# Fitting a minibinder to a YlxR domain-containing protein

A lysine, offering both a positive charge and a hydrocarbon stem to pack against, stood beside a hydrophobic patch on the target, a YlxR domain-containing protein from unclassified Candidatus Arthromitus. A 94-residue minibinder was modelled against this mostly helical surface. All structures and outcomes were computed, not measured, with each effect drawn from a comparison of predicted interfaces.

Target sequence: MKAKGILIRKCIGCNERKNKNELIRICRTTSNSVEIDLTYKMEGRGAYICNNNLTCLNDSIKFNKISRALKVEIPSEIVTELQKRIDKF

Starting binder: SEEELKELKREAWAIAANLAVEYIGGGKGSKKERRYVSEIFSAVVSFVMGRVSSSEALRLLRSVKRKVEKNGFKEVLSKVEEIIKIVEEYKKLQ

Modelled complex:
Amino acid sequence: MKAKGILIRKCIGCNERKNKNELIRICRTTSNSVEIDLTYKMEGRGAYICNNNLTCLNDSIKFNKISRALKVEIPSEIVTELQKRIDKF
Amino acid sequence: SEEELKELKREAWAIAANLAVEYIGGGKGSKKERRYVSEIFSAVVSFVMGRVSSSEALRLLRSVKRKVEKNGFKEVLSKVEEIIKIVEEYKKLQ
């Protein structure tokens, strides 16, 4: 019997449900800073985008999906770091 | 080189994305100003993703530059001019 441990989250870019290992988590921490959460375990509100699809990032920027999901303005350095992590292709 | 071409695409993207974050995400500027920022970002994305050539990207960017200039949006004008120079450099090297 398969264990109940797989977390599914929706990508804010494409709205598809995916395994968390296919997604990057962006976290608004309890101190209201915005960080990329490589552990998937940081406390705070999270938003998820596909980790291998620049279209999801570009749509999220164009339609302000990250800021709306986190209810906070996203620092530009977080946006450029996201691009670097996704554009490995 | 191919690395130089990729770096130019990354530079153009970074300027356009930061502009979009500031104006679209941050609510800076008028509604019309934000619309032009969206046009700039879309043109750069199309270029970076290989959906349009550098020549077509320049045509799109120069078109929105004229609208930005006509309306007196000085900060956005400065940024789109910077992007145009990067795409022009890309075109020279390819």
């Amino acid at each position: 019997m398969k264990a109940k441990g797989i977390l599914i989250r929706k990508c804010i870019g494409c709205n598809e449900r995916k395994n968390k290992n296919e997604l990057i988590r962006i976290c608004r921490t309890t101190s209201n800073s915005v960080e990329i959460d490589l552990t998937y375990k940081m406390e705070g509100r999270g938003a998820y985008i596909c980790n291998n699809n620049l279209t999801c990032l570009n749509d999220s920027i164009k339609f302000n999906k990250i800021s709306r999901a986190l209810k906070v303005e996203i620092p530009s350095e977080i946006v450029t770091e996201l691009q670097k992590r996704i554009d490995k292709f | 080189s191919e690395e130089e071409l990729k770096e130019l695409k990354r530079e153009a993207w970074a300027i356009a994305a930061n502009l979009a974050v500031e104006y679209i995400g941050g609510g800076k500027g008028s509604k019309k100003e934000r619309r032009y920022v969206s046009e700039i970002f879309s043109a750069v994305v199309s270029f970076v993703m290989g959906r349009v050539s550098s020549s077509e990207a320049l045509r799109l960017l120069r078109s929105v530059k004229r609208k930005v200039e006509k309306n007196g949006f000085k900060e956005v004008l400065s940024k789109v001019e910077e992007i145009i120079k990067i795409v022009e450099e890309y075109k020279k090297l390819q």

On the binder's first helix, R10 formed a salt bridge with target D87, W13 lay against L57, I61, V79 and Q83 and hydrogen-bonded to N58, and V21 rested on V79. On its second, F41 covered target N58, I61 and K62, S42 hydrogen-bonded to K62, V45 met N58, and M49 met L54. Each round mutated the incumbent, meaning the best binder so far.

## Round 1

Given F41→H, predicted binding dropped sharply. The histidine still met target I61 and K62 but no longer N58, and binder S42 lost its hydrogen bond to K62. The smaller, more polar ring probably sat less well on this helix. The starting design remained the incumbent.

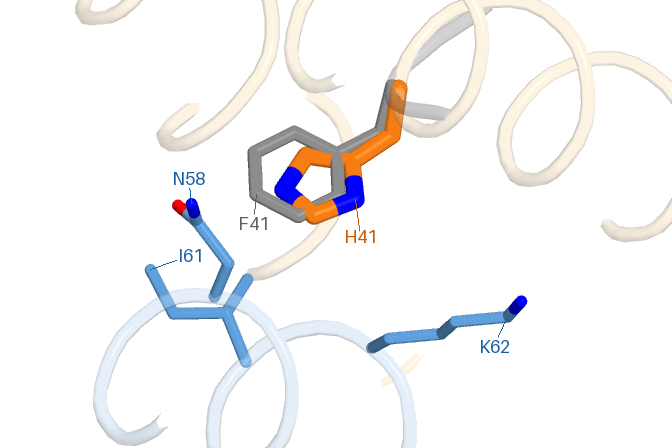
F41→H beside target N58, I61 and K62, with the old side chain gray, the new one orange and target residues blue. The close-ups each come from a single predicted structure, whose polar contacts are dashed; the text follows the consensus of the predictions, so the two can differ.

## Round 2

After G27→R, modelled affinity held, and the mutation was not adopted. Neither residue made a steady contact with the target from this loop, so the added charge apparently had no partner.

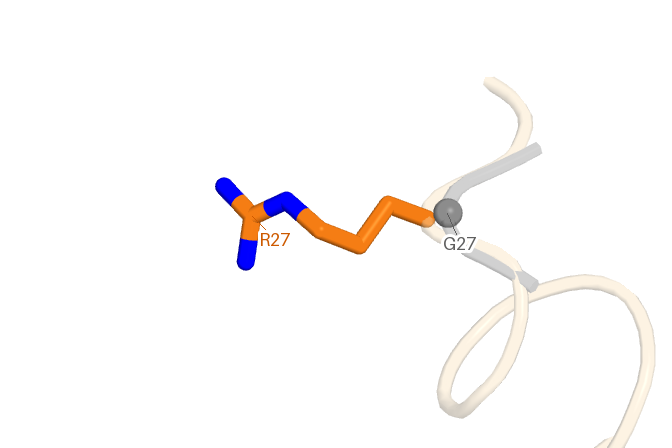
G27→R, with no target residue near enough to draw.

## Round 3

The predicted effect of V21→I, G25→N, M49→Q and R51→K on binding was negative, and all four were discarded. Binder I21 stayed on target V79, and N25 drew closer to N64. Binder Q49 traded packing against L54 for a hydrogen bond to T55, while loop position 51 lost its faint touch on T55. Giving up a hydrophobic contact may have hurt, but no mutation was isolated.

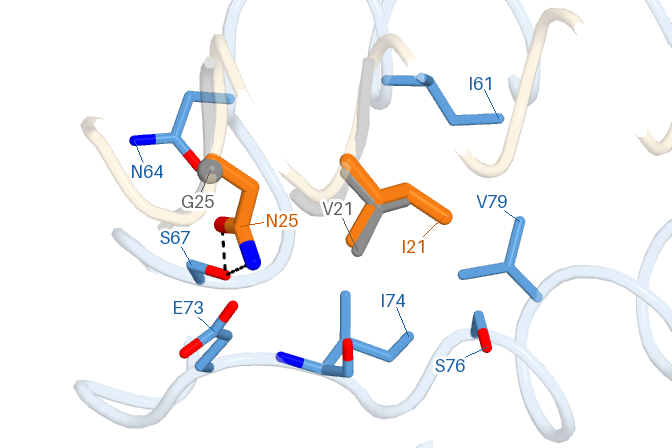
V21→I and G25→N near target I61, N64, I74 and V79.

## Round 4

S42→E, compared with the incumbent, was predicted to preserve affinity. Glutamate replaced serine's hydrogen bond to target K62 with a salt bridge and packing, and binder N18 settled against S76. The cost of drawing charges out of water may have offset the gain. Serine stayed.

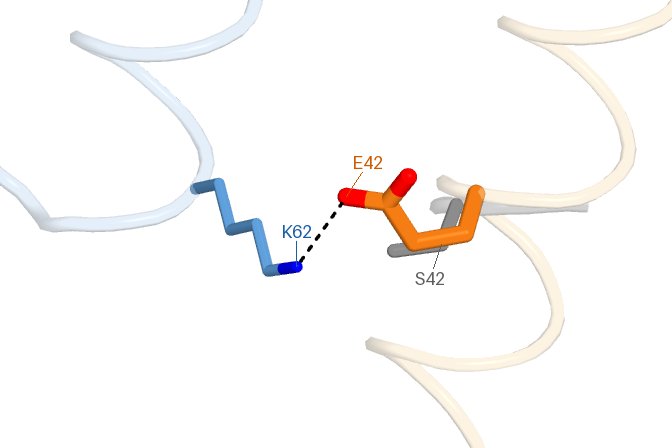
S42→E beside target K62.

## Round 5

The V45→I variant was compared with the incumbent, and its computed binding was judged equivalent. Both side chains leaned on target N58, so the extra carbon reached no new partner. Valine was retained.

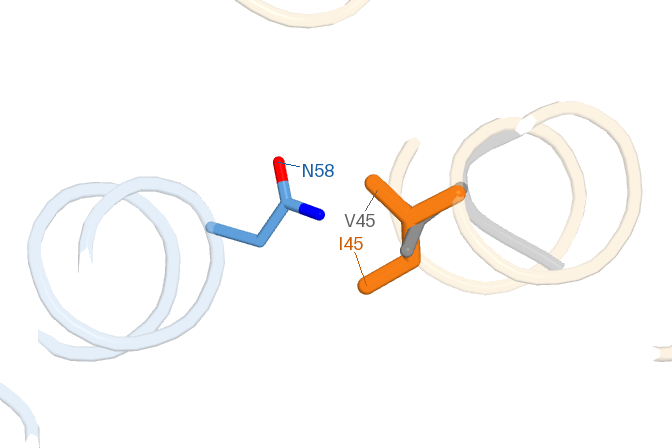
V45→I beside target N58.

## Round 6

A17→K with F41→L was expected to weaken binding greatly, and the pair was dropped. Binder A17 had grazed target I61 and V79, and F41 had covered N58, I61 and K62, but the variant could not be placed reliably. A charge facing that hydrophobic patch was a plausible cause, though the two mutations were not separated.

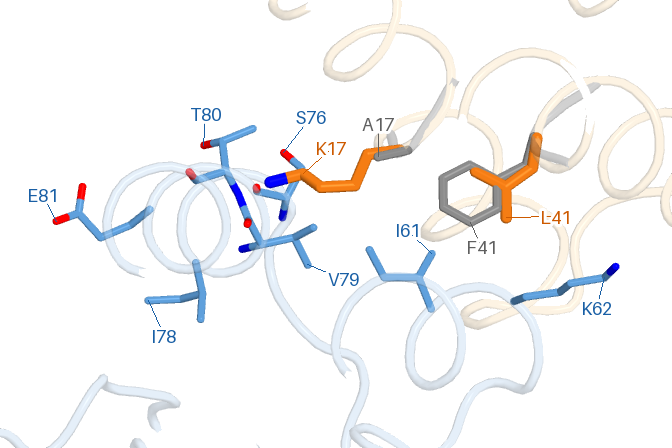
F41→L and A17→K laid onto the earlier pose, near target I61, K62 and V79.

## Round 7

With A20→P, modelled binding fell steeply, so alanine stayed. Binder A20 had only brushed target I61, yet no dependable arrangement of the complex emerged. Proline lacks the backbone hydrogen that a helix needs, and it probably distorted the first helix.

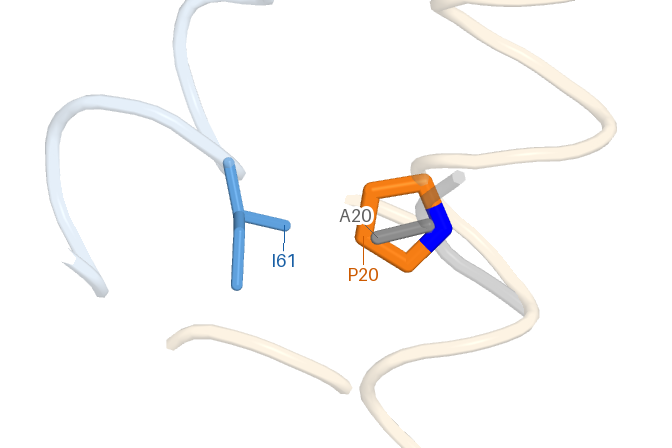
A20→P laid onto the earlier pose, beside target I61.

## Round 8

As a result of V21→Q and G26→A, predicted affinity decreased, and neither was kept. Binder Q21 still rested on target V79, and A26 skimmed E73 as glycine had. The contacts did not explain the loss, although a polar amide may have suited V79 less well.

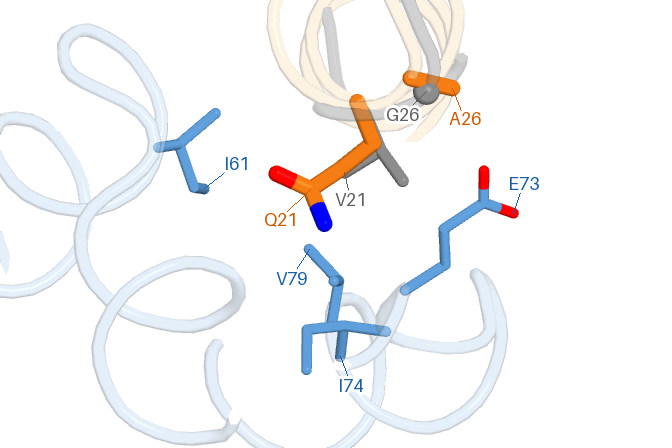
V21→Q and G26→A near target I61, E73, I74 and V79.

## Round 9

The computed effect of V21→I, I24→L, F41→A and V45→R on binding was strongly negative, and the incumbent stood. The variant's placement was too uncertain to show contacts. The first-helix mutations were conservative, so suspicion fell on the second helix, which lost its ring over target N58, I61 and K62 and gained a long, charged side chain.

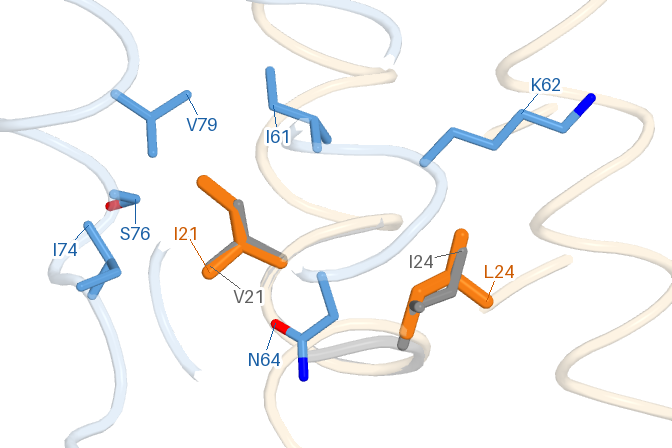
V21→I and I24→L laid onto the earlier pose, near target I61, K62, N64 and V79.

## Round 10

N18→H was predicted to enhance affinity over the incumbent. From the first helix, asparagine had scarcely reached target S76 and T80. Histidine packed against S76 and hydrogen-bonded both to its backbone and to T80. The larger ring, with its two nitrogens, seemed well suited to spanning these polar partners. This variant became the incumbent.

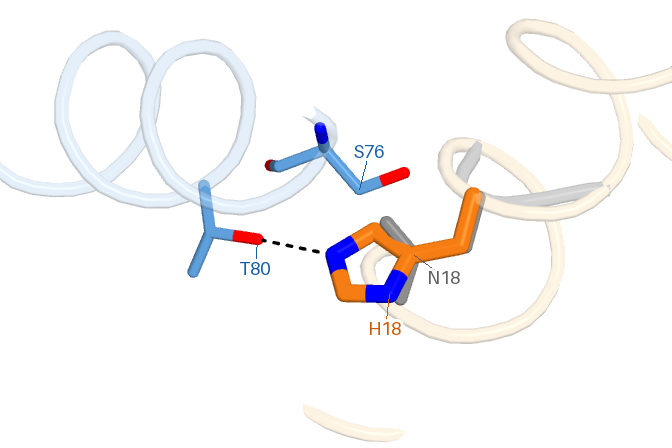
N18→H beside target S76 and T80.

## Round 11

The variant carrying G25→H and S38→A was judged far worse in predicted binding and was set aside. Binder H25 pressed against target I61 and N64 and hydrogen-bonded to the I61 backbone, where glycine had merely grazed N64. However, binder H18 lost its bond to the S76 backbone, and position 38 its light contact with K62. The added bulk may have disturbed the fit elsewhere.

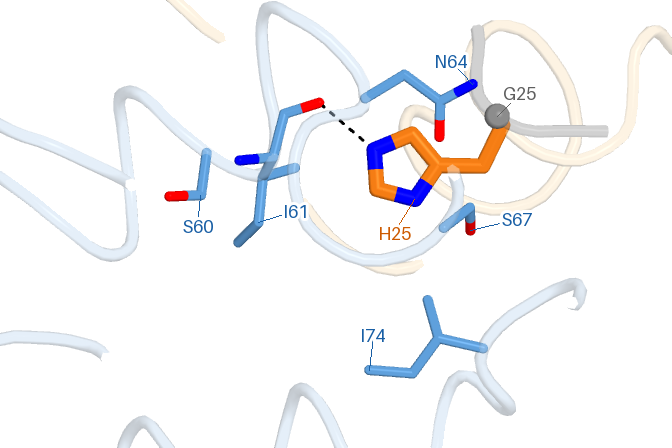
G25→H near target S60, I61, N64, S67 and I74.

## Round 12

F41→I was expected to weaken binding severely, so phenylalanine remained. The ring had spanned target N58, I61 and K62, whereas the variant found no reliable position. Hydrophobicity alone seemed insufficient here, perhaps because isoleucine branches next to the backbone and presents a different shape.

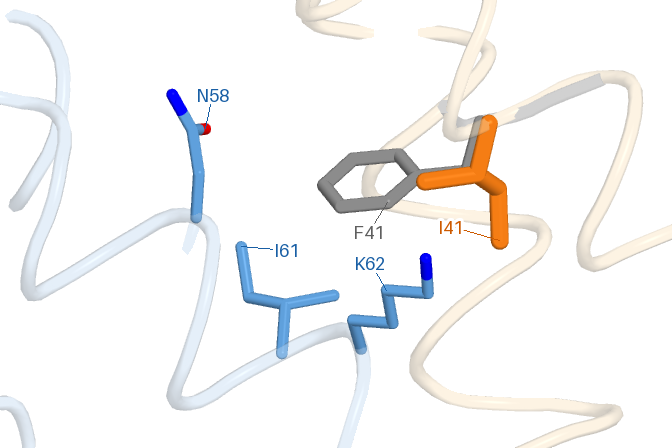
F41→I laid onto the earlier pose, near target N58, I61 and K62.

## Round 13

Given W13→L, A17→L, H18→S and G25→N, computed binding dropped sharply, and none was carried forward. Binder L13 made only glancing contacts in place of tryptophan's broad ones, and S18 lost the hydrogen bonds to target S76 and T80. The binder shifted, and its F41 left I61. Binder L17 did pack against I61, V79 and Q83, and N25 engaged N64 and the I61 backbone, but losing two rings probably outweighed those gains.

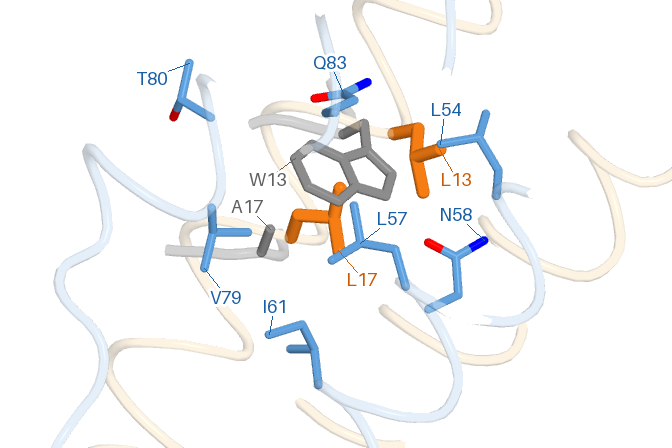
W13→L and A17→L near target L57, N58, I61, V79 and Q83.

## Round 14

The modelled effect of F41→W and M49→R on binding was heavily negative, leaving the incumbent unchanged. No trustworthy complex emerged. Tryptophan may have been too large for the space over target N58, I61 and K62, or arginine a poor neighbour for hydrophobic L54.

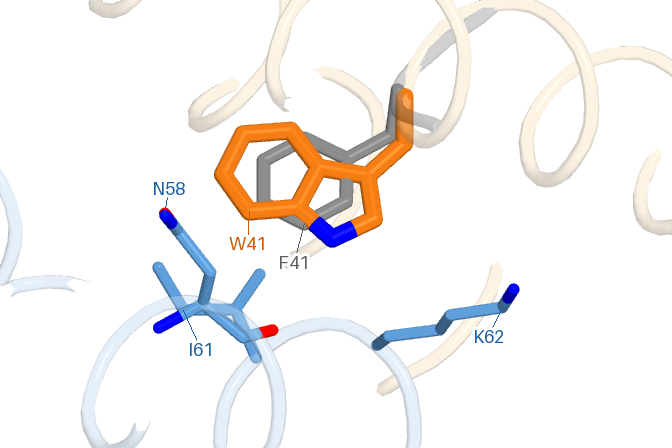
F41→W laid onto the earlier pose, near target N58, I61 and K62.

## Round 15

A14→L with V45→H was predicted to enhance affinity, and both entered the incumbent. Binder L14 reached target T80 and Q83, where alanine had made no steady contact. Binder H45 kept N58, added packing against L54 and T55, and hydrogen-bonded to T55. Either longer side chain may have helped by covering unused surface.

Elsewhere, binder K6 met target F89, and R10 hydrogen-bonded to Q83. Binder W13 gained L54 but lost I61 and its bond to N58, while V21 left V79.

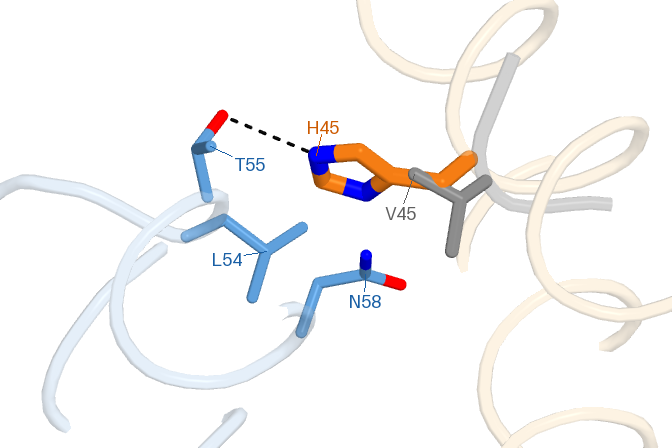
V45→H beside target L54, T55 and N58.

## Round 16

The variant with A17→L, F41→L, S42→D and V48→A was judged better in predicted binding and replaced the incumbent. Binder L17 packed against target I61 and V79, while L41 kept N58 and K62 but released I61. Binder D42 formed a salt bridge with K62, and A48 gave up valine's contact with F89.

Binder W13 and H45 both gained hydrogen bonds to target N58, although W13 left L57 and Q83. R10's hydrogen bond to Q83 became a backbone one. L17 may have taken over the covering of I61 from F41, but no single mutation could be credited.

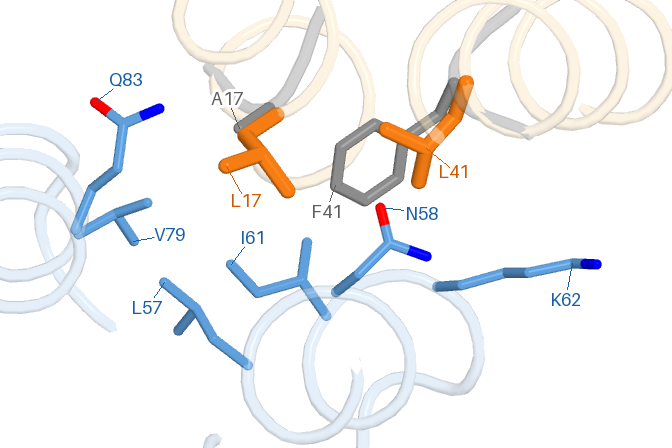
F41→L and A17→L near target N58, I61, K62 and V79.

## The resulting design

The round 16 variant was the overall best, with a confidently modelled interface and far better predicted binding than the start. It carried A14→L, A17→L, N18→H, F41→L, S42→D, V45→H and V48→A.

Final binder: SEEELKELKREAWLIALHLAVEYIGGGKGSKKERRYVSEILDAVHSFAMGRVSSSEALRLLRSVKRKVEKNGFKEVLSKVEEIIKIVEEYKKLQ

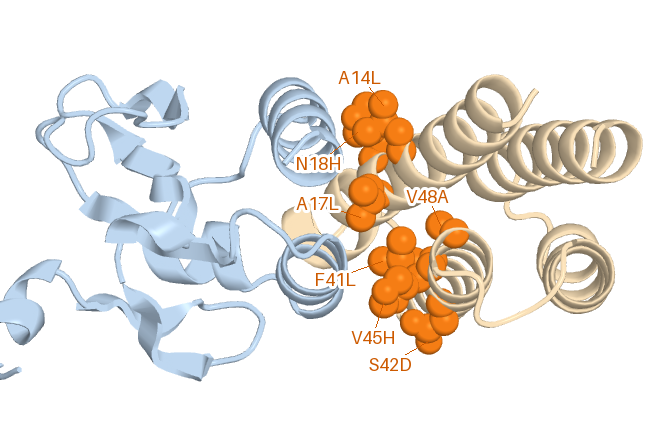
The final complex, with the target pale blue, the binder pale orange and side chains that differ from the start as orange spheres.

## What this target wanted

On the binder's first helix, the predictions favored a hydrophobic face: W13 against target L54 and N58, L14 against T80 and Q83, L17 against I61 and V79, V21 against I61 and I74, and I24 against K62. Polar contacts bordered it, with binder R10 paired to D87 and H18 bonded to S76 and T80. That histidine was the only gain traced to a single mutation.

On the second helix, they favored a design with hydrogen-bonding H45 by target T55 and N58. Serine or an acid served at binder position 42, opposite K62. Position 41 accepted phenylalanine, or leucine in the company of L17 and the other round 16 mutations.

The predictions argued against histidine or isoleucine at binder position 41 and proline at 20. More tentatively, since these came in combinations, they disfavored lysine at 17, glutamine at 21, smaller residues at 13 and 18, larger ones at 25, alanine or tryptophan at 41, and polar replacements for M49.